A lone tryptophan ends the target chain, at the edge of a site where hydrophobic side chains and lysines lie along β-strands bordered by loops. The target is a secretion system C-terminal sorting domain-containing protein from Flavobacterium aurantiibacter, possibly just one domain of it, and the binder is a helical miniprotein of 67 residues.

Target sequence: MRFQAENLSTTEVFSNESVLVKKSENLLKVQSELHEITTVEIFDIQGRLIDKKRGLNAREVTFSLSNITQVLLVKVTSNTGATATKKMIW

Starting binder: SNAALAIRFLRLSEKLSPRTRRIVDDVFDQILRDFAAAGGSPEAEAELERRLSKLVSIVRRQVAAES

Predicted starting complex, target first:
Amino acid sequence: MRFQAENLSTTEVFSNESVLVKKSENLLKVQSELHEITTVEIFDIQGRLIDKKRGLNAREVTFSLSNITQVLLVKVTSNTGATATKKMIW
Amino acid sequence: SNAALAIRFLRLSEKLSPRTRRIVDDVFDQILRDFAAAGGSPEAEAELERRLSKLVSIVRRQVAAES
């Protein structure tokens, strides 16, 4: 009788720890430790898209954003297709 | 005080939709982890106050928007 949990995850991990998001004045800097970035999408707390860059092949991506105090959701897609979402106070 | 700010956050966040609450809870937890890692100093306490004050203002605004 088989009882082994054979469904190993094949999903690539693009973890929150491999992606760093930081604020420098009005600049949002997104850095990836492990993989090149292809897309970055920035949403407000309501889920509205604030800004997006696609077609990238870079380890660092920068956005110029208004200094409105809010929570940002920063969704980063790697060249492997894996995604990570960082939440931060802007 | 930082304790008062944290209590205010918790009471306000209860009024948010489940989705929004999960988002702000993650931010709150990260603020507390960063504070714990900072090793206890007046500078760390001030940074905690700054971040909690911002978060409380954001949550208050969002509660009003969802009402």

Every structure and outcome here is a model's prediction, plausible but untested by experiment.

Two binder helices form the starting interface. On helix 2, Arg19, Thr20 and Ile23 meet the target's loop residue Ile45, while Ile23 and Val27 between them cover its strand residues Val71, Leu73, Lys87 and Ile89. Binder Asp26 forms a salt bridge with target Lys87. On helix 3, Lys54, Leu55, Ile58 and Arg61 lie along target Ile89 and the stretch from Thr69 to Val71. Each variant is built on, and compared with, the best design so far, called the incumbent.

The first variant changes alanine 3 to tyrosine and arginine 19 to tyrosine. Ala3, on helix 1, has no stable contact with the target, while Arg19 hydrogen-bonds to the backbone of target Ile45. This variant is far more likely to bind, by the model, and both mutations are carried forward. Tyr3 also stays out of the interface, and Tyr19 only grazes target Ile45 and Leu73. Elsewhere, binder Val27 leaves target Lys87, and binder Lys54 is no longer near the like charge of target Lys23. These contacts do not readily explain so large a gain, and neither tyrosine can be credited alone.

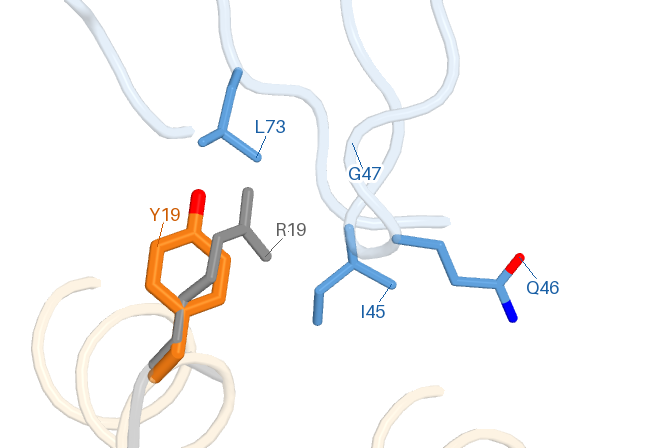
Arginine 19 to tyrosine, with the old side chain in gray, the new one in orange, and target Ile45, Gln46, Gly47 and Leu73 in blue. In every panel, a dashed line is a polar contact in that particular model; the description keeps to bonds found in a majority of the models.

On helix 3, leucine 55 to isoleucine comes together with glutamine 62 to isoleucine. Leu55 rests against target Ile89, and Gln62 brushes target Ile45 and Gln46. The pair is far inferior by the score and is dropped. Ile55 still meets Ile89 and Ile62 settles against Ile45, but binder Val27 loses target Val71. Two more β-branched side chains may disturb how the helices sit, though their effects cannot be separated.

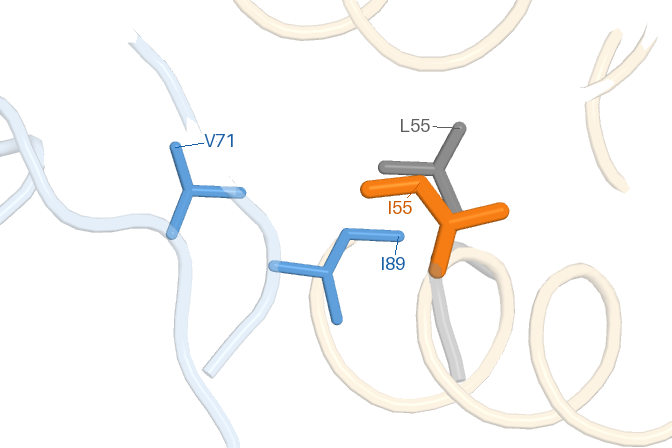
Leucine 55 to isoleucine, beside target Val71 and Ile89.

Glutamine 62 to glutamate alters only the residue that brushes target Ile45 and Gln46. It is predicted to be harmless but no real gain, so the incumbent stays. Glu62 lies more fully against Ile45. Glutamate has nearly the same length and shape as glutamine, which probably lets it substitute despite its charge.

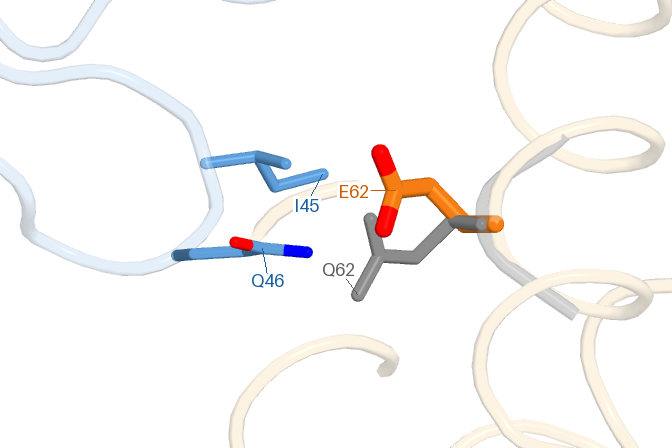
Glutamine 62 to glutamate, beside target Ile45 and Gln46.

Lysine 54 to phenylalanine replaces a helix 3 side chain that lies across target Thr69 and Ile89. The variant is far less likely to bind, by the model, and cannot be placed on the target with confidence. Lysine offers a flexible hydrocarbon stem with a water-loving tip, a combination that a rigid ring may be unable to mimic.

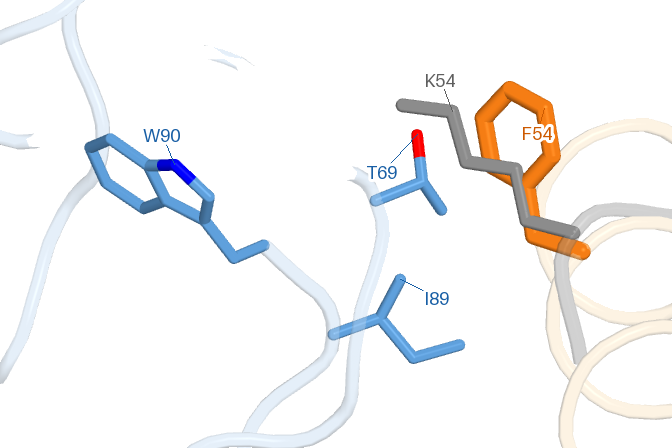
Lysine 54 to phenylalanine, with target Thr69, Ile89 and Trp90.

On helix 2, valine 24 to glutamate changes a residue in only faint contact with target Ile45. The mutation is predicted to be very harmful. No reliable bound arrangement emerges, so there are no new contacts to read. A charge here may be costly to shield from water, or may upset the binder's own packing.

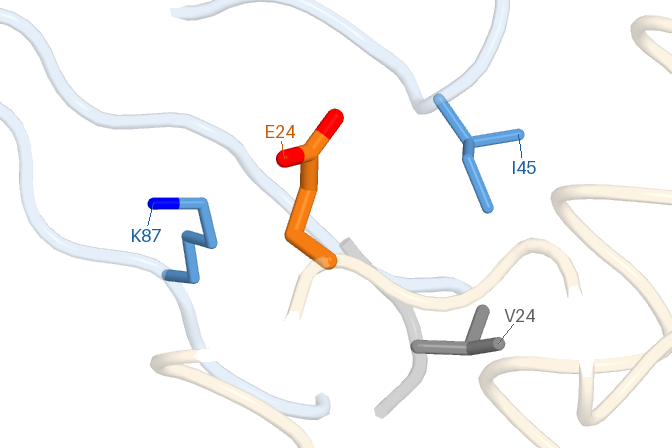
Valine 24 to glutamate, overlaid on the incumbent's pose, with target Ile45 and Lys87.

Arginine 51 to glutamine shortens and neutralizes a helix 3 residue that skims target Ile89. The variant is superior by the score and becomes the incumbent. Gln51 touches Ile89 just as lightly, while binder Val27 regains target Lys87. A smaller, uncharged side chain plausibly sits more easily near a hydrophobic patch flanked by lysines.

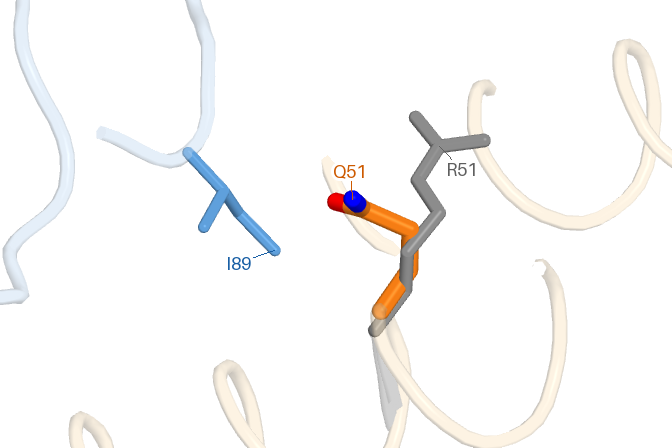
Arginine 51 to glutamine, beside target Ile89.

Glutamine 62 to asparagine removes one methylene from the side chain at the fringe of target Ile45 and Gln46. This variant is less likely to bind, by the model. Asn62 keeps both light contacts, but binder Val27 slips off target Lys87. Since glutamate is tolerated here, reach seems to matter more than the amide group.

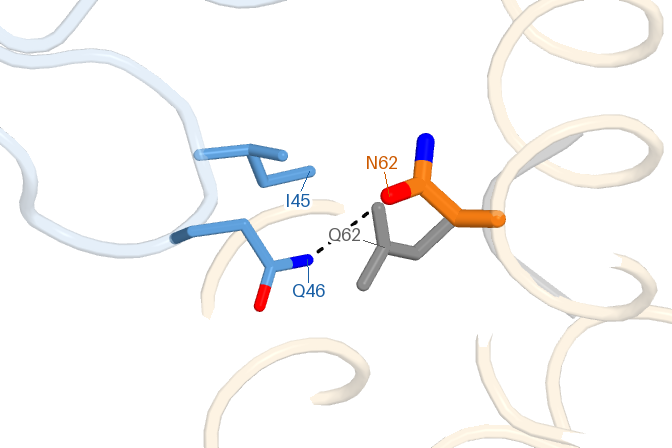
Glutamine 62 to asparagine, near target Ile45 and Gln46.

Aspartate 26 to asparagine changes the helix 2 residue that leans on target Lys87 and pairs with its charge. The mutation is predicted to be harmful. Asn26 has no salt bridge and hardly reaches Lys87, and binder Val27 loses that lysine too. Because aspartate and asparagine are almost the same size, the missing negative charge is the likely cause.

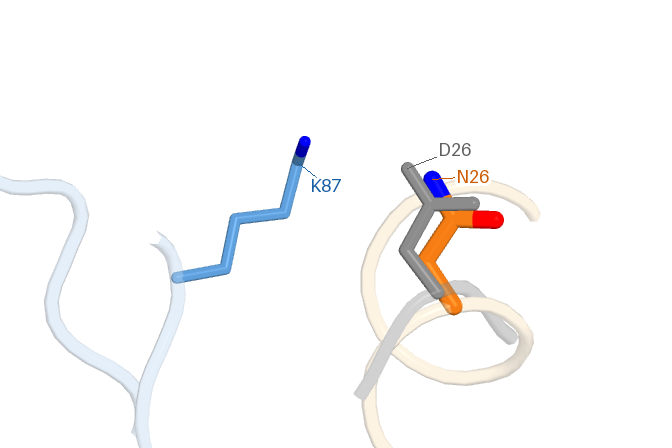
Aspartate 26 to asparagine, opposite target Lys87.

Leucine 55 to glutamine puts an amide where the binder's leucine meets target Ile89. The variant is far inferior by the score, and its position on the target becomes uncertain. An amide needs hydrogen-bond partners, which a hydrophobic neighborhood probably cannot supply.

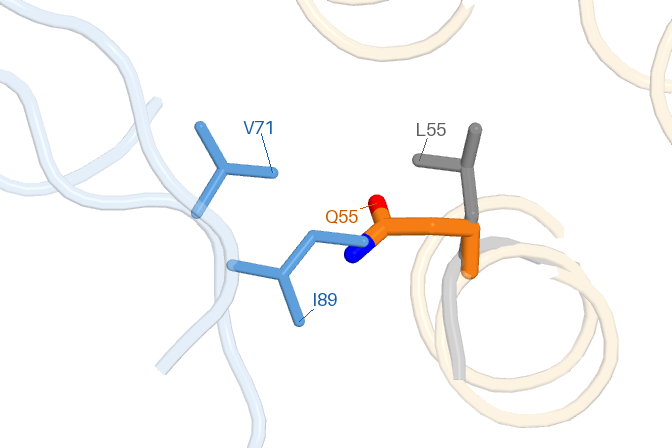
Leucine 55 to glutamine, overlaid on the incumbent's pose, with target Val71 and Ile89.

Isoleucine 58 to valine trims one carbon from the helix 3 residue that covers target Thr69, Gln70 and Val71. The mutation is predicted to be helpful and joins the incumbent. Val58 keeps Thr69 and Gln70 but gives up Val71. Meanwhile binder Val27 gains target Met88, and binder Ile31 gains target Ile89. The smaller residue may let helix 2 settle onto the strand, apparently outweighing the return of binder Lys54 to the vicinity of target Lys23.

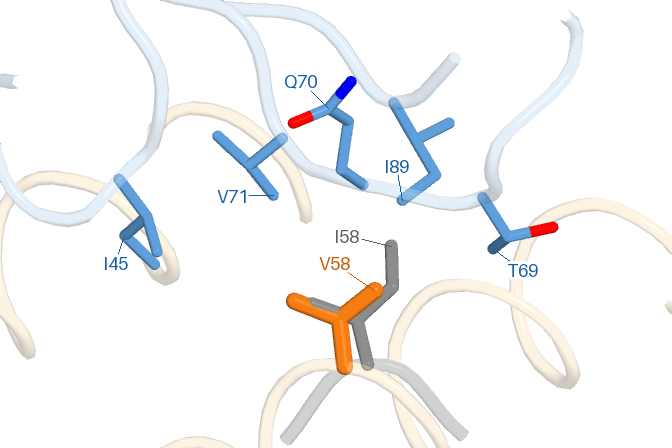
Isoleucine 58 to valine, among target Ile45, Thr69, Gln70, Val71 and Ile89.

Leucine 48 to phenylalanine enlarges a helix 3 residue with no lasting target contact. The variant is about level by the score, and the incumbent keeps leucine. Phe48 does not engage the target either, which probably explains the indifference.

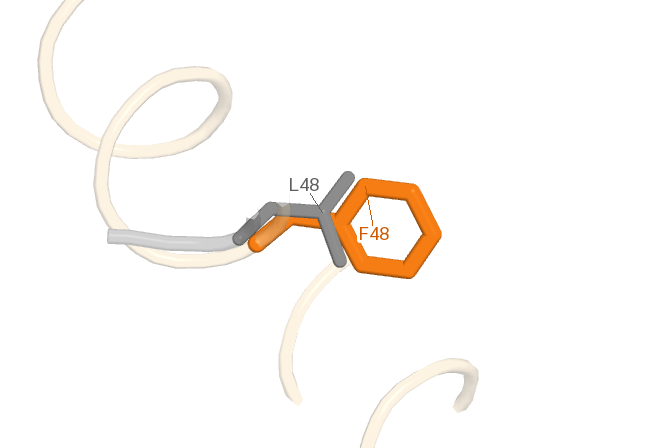
Leucine 48 to phenylalanine, with no target residue near enough to draw.

Lysine 54 to proline acts on a residue that now lies against target Thr69, Ile89 and Trp90 and hydrogen-bonds to the backbone of that terminal tryptophan. The variant is much less likely to bind, by the model. Pro54 retains only Ile89, while binder Val27 loses target Val71 and binder Ile31 loses target Ile89. Proline lacks lysine's reach and tends to kink a helix, and these costs likely exceed any relief of repulsion from target Lys23.

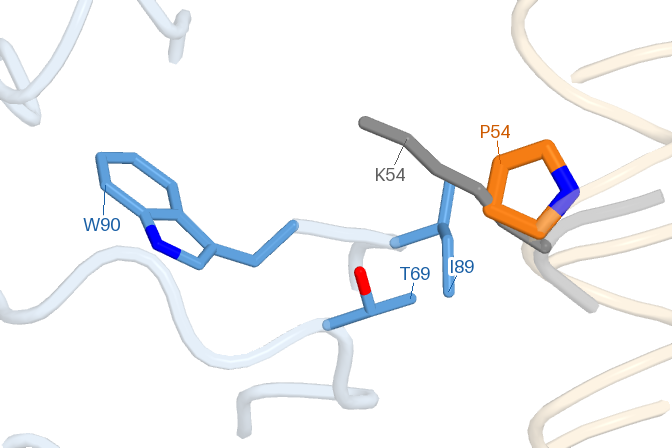
Lysine 54 to proline, with target Thr69, Ile89 and Trp90.

Glutamine 51 to tryptophan replaces a side chain that, in the present incumbent, rests on target Ile89. The mutation is predicted to be strongly harmful. Trp51 contacts both Ile89 and target Phe3, and the binder shifts. Its Ile23 gains target Ile45, but its Val27 loses target Lys87 and Met88, and its Ile31 loses target Ile89. The bulky ring appears to win its new contact by levering helix 2 away from the strand.

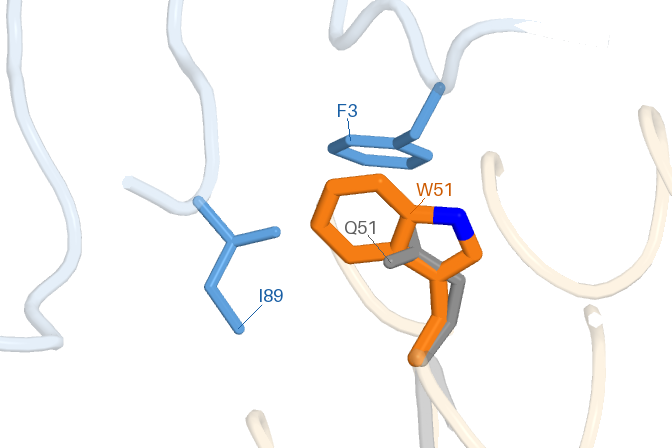
Glutamine 51 to tryptophan, with the old binder overlaid on the new pose, beside target Phe3 and Ile89.

Phenylalanine 35 to tyrosine is combined with serine 57 to arginine. Phe35, on helix 2, has no stable target contact, and Ser57, on helix 3, just reaches target Thr69. The variant is far inferior by the score. Tyr35 remains outside the interface, while Arg57 presses on Thr69 and hydrogen-bonds to it. The contacts do not explain the loss, and either mutation could be responsible.

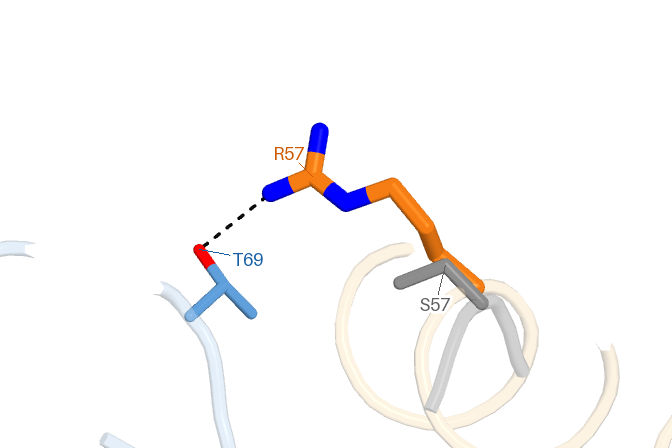
Serine 57 to arginine, beside target Thr69.

Valine 58 to leucine lengthens the side chain seated on target Thr69 and Gln70. The variant is far less likely to bind, by the model. Leu58 adds target Val71, and binder Ile23 gains target Ile45. However, binder Ile31, Lys54 and Gln62 lose their packing against target Ile89, Trp90 and Ile45, respectively. Both leucine and isoleucine reach Val71 and both trail valine, suggesting that extra bulk here compromises the fit elsewhere.

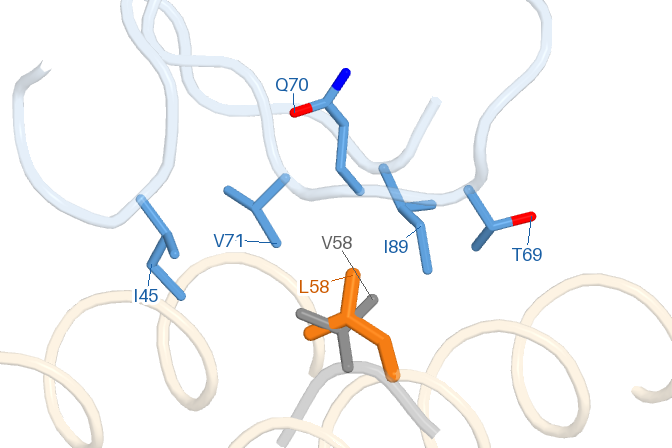
Valine 58 to leucine, among target Ile45, Thr69, Gln70, Val71 and Ile89.

Leucine 55 to tyrosine changes a residue that by now only grazes target Val71 and Ile89. It is predicted to be very harmful. Tyr55 keeps a faint contact with Ile89, and binder Ile23 gains target Ile45 while binder Ile31 loses target Ile89. Taken with the glutamine variant, this suggests a space suited to a nonpolar side chain of moderate size.

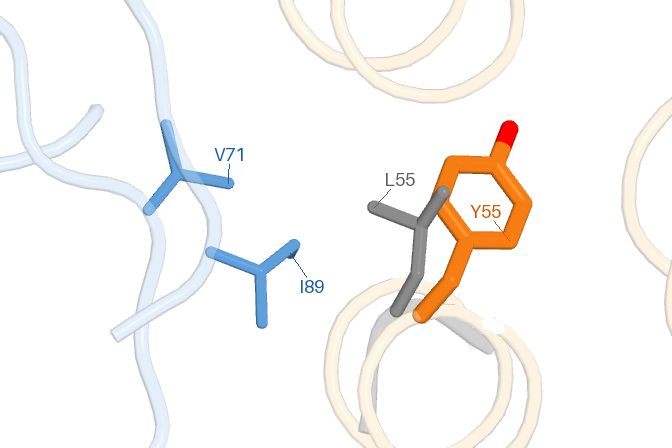
Leucine 55 to tyrosine, beside target Val71 and Ile89.

Glutamine 62 to methionine removes the polar tip from a residue now nestled against target Ile45. The variant is greatly inferior by the score. Met62 makes no consistent target contact and the binder moves, separating its Thr20, Ile23 and Val27 from target Ile45, Leu73 and Val71, respectively. Across the variants at this position, a polar side chain of glutamine's length seems preferred, even beside a hydrophobic partner.

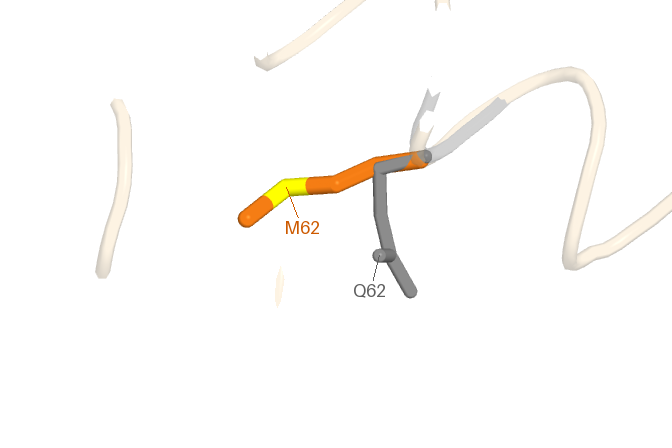
Glutamine 62 to methionine, with the old binder overlaid on the new pose and no target residue near enough to draw.

The best design overall therefore carries alanine 3 to tyrosine, arginine 19 to tyrosine, arginine 51 to glutamine and isoleucine 58 to valine. It is far more likely to bind than the starting design, by the model, and its interface is predicted with confidence.

Final binder: SNYALAIRFLRLSEKLSPYTRRIVDDVFDQILRDFAAAGGSPEAEAELERQLSKLVSVVRRQVAAES

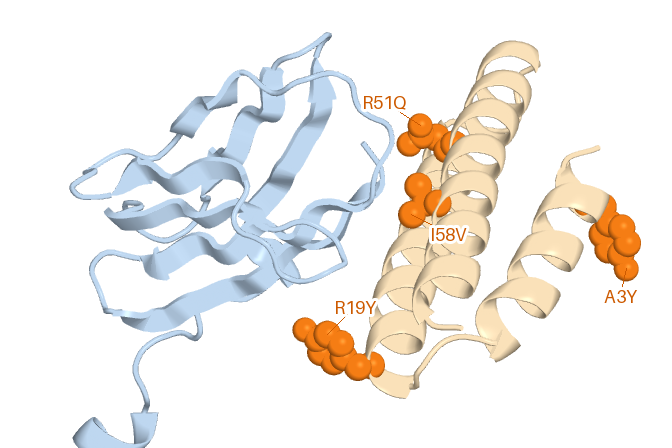
The final complex, with the target in pale blue, the binder in pale orange, and side chains that differ from the start as orange spheres.

Against this target, the predictions favor a hydrophobic face on binder helix 2, with Ile23, Val27 and Ile31 covering target Val71, Leu73 and Lys87 through Ile89. Beside that face, binder Thr20 meets target Ile45, and a negative charge at binder position 26 pairs with target Lys87. The binder's tyrosines at 3 and 19 are supported only as a pair.

On helix 3, the predictions favor glutamine at 51 and leucine at 55 near target Ile89, a flexible lysine at 54 reaching target Trp90, and a compact valine at 58 on target Thr69 and Gln70. Binder Arg61, never varied, holds the backbone of target Thr69, and glutamine or glutamate suits position 62 beside target Ile45. They disfavor glutamate at 24, loss of the charge at 26, aromatic rings at 51, 54 or 55, proline at 54, an amide at 55, extra bulk at 58, and asparagine or methionine at 62. Above all, they favor side chains that let both helices sit on the target together over those that merely add a local contact.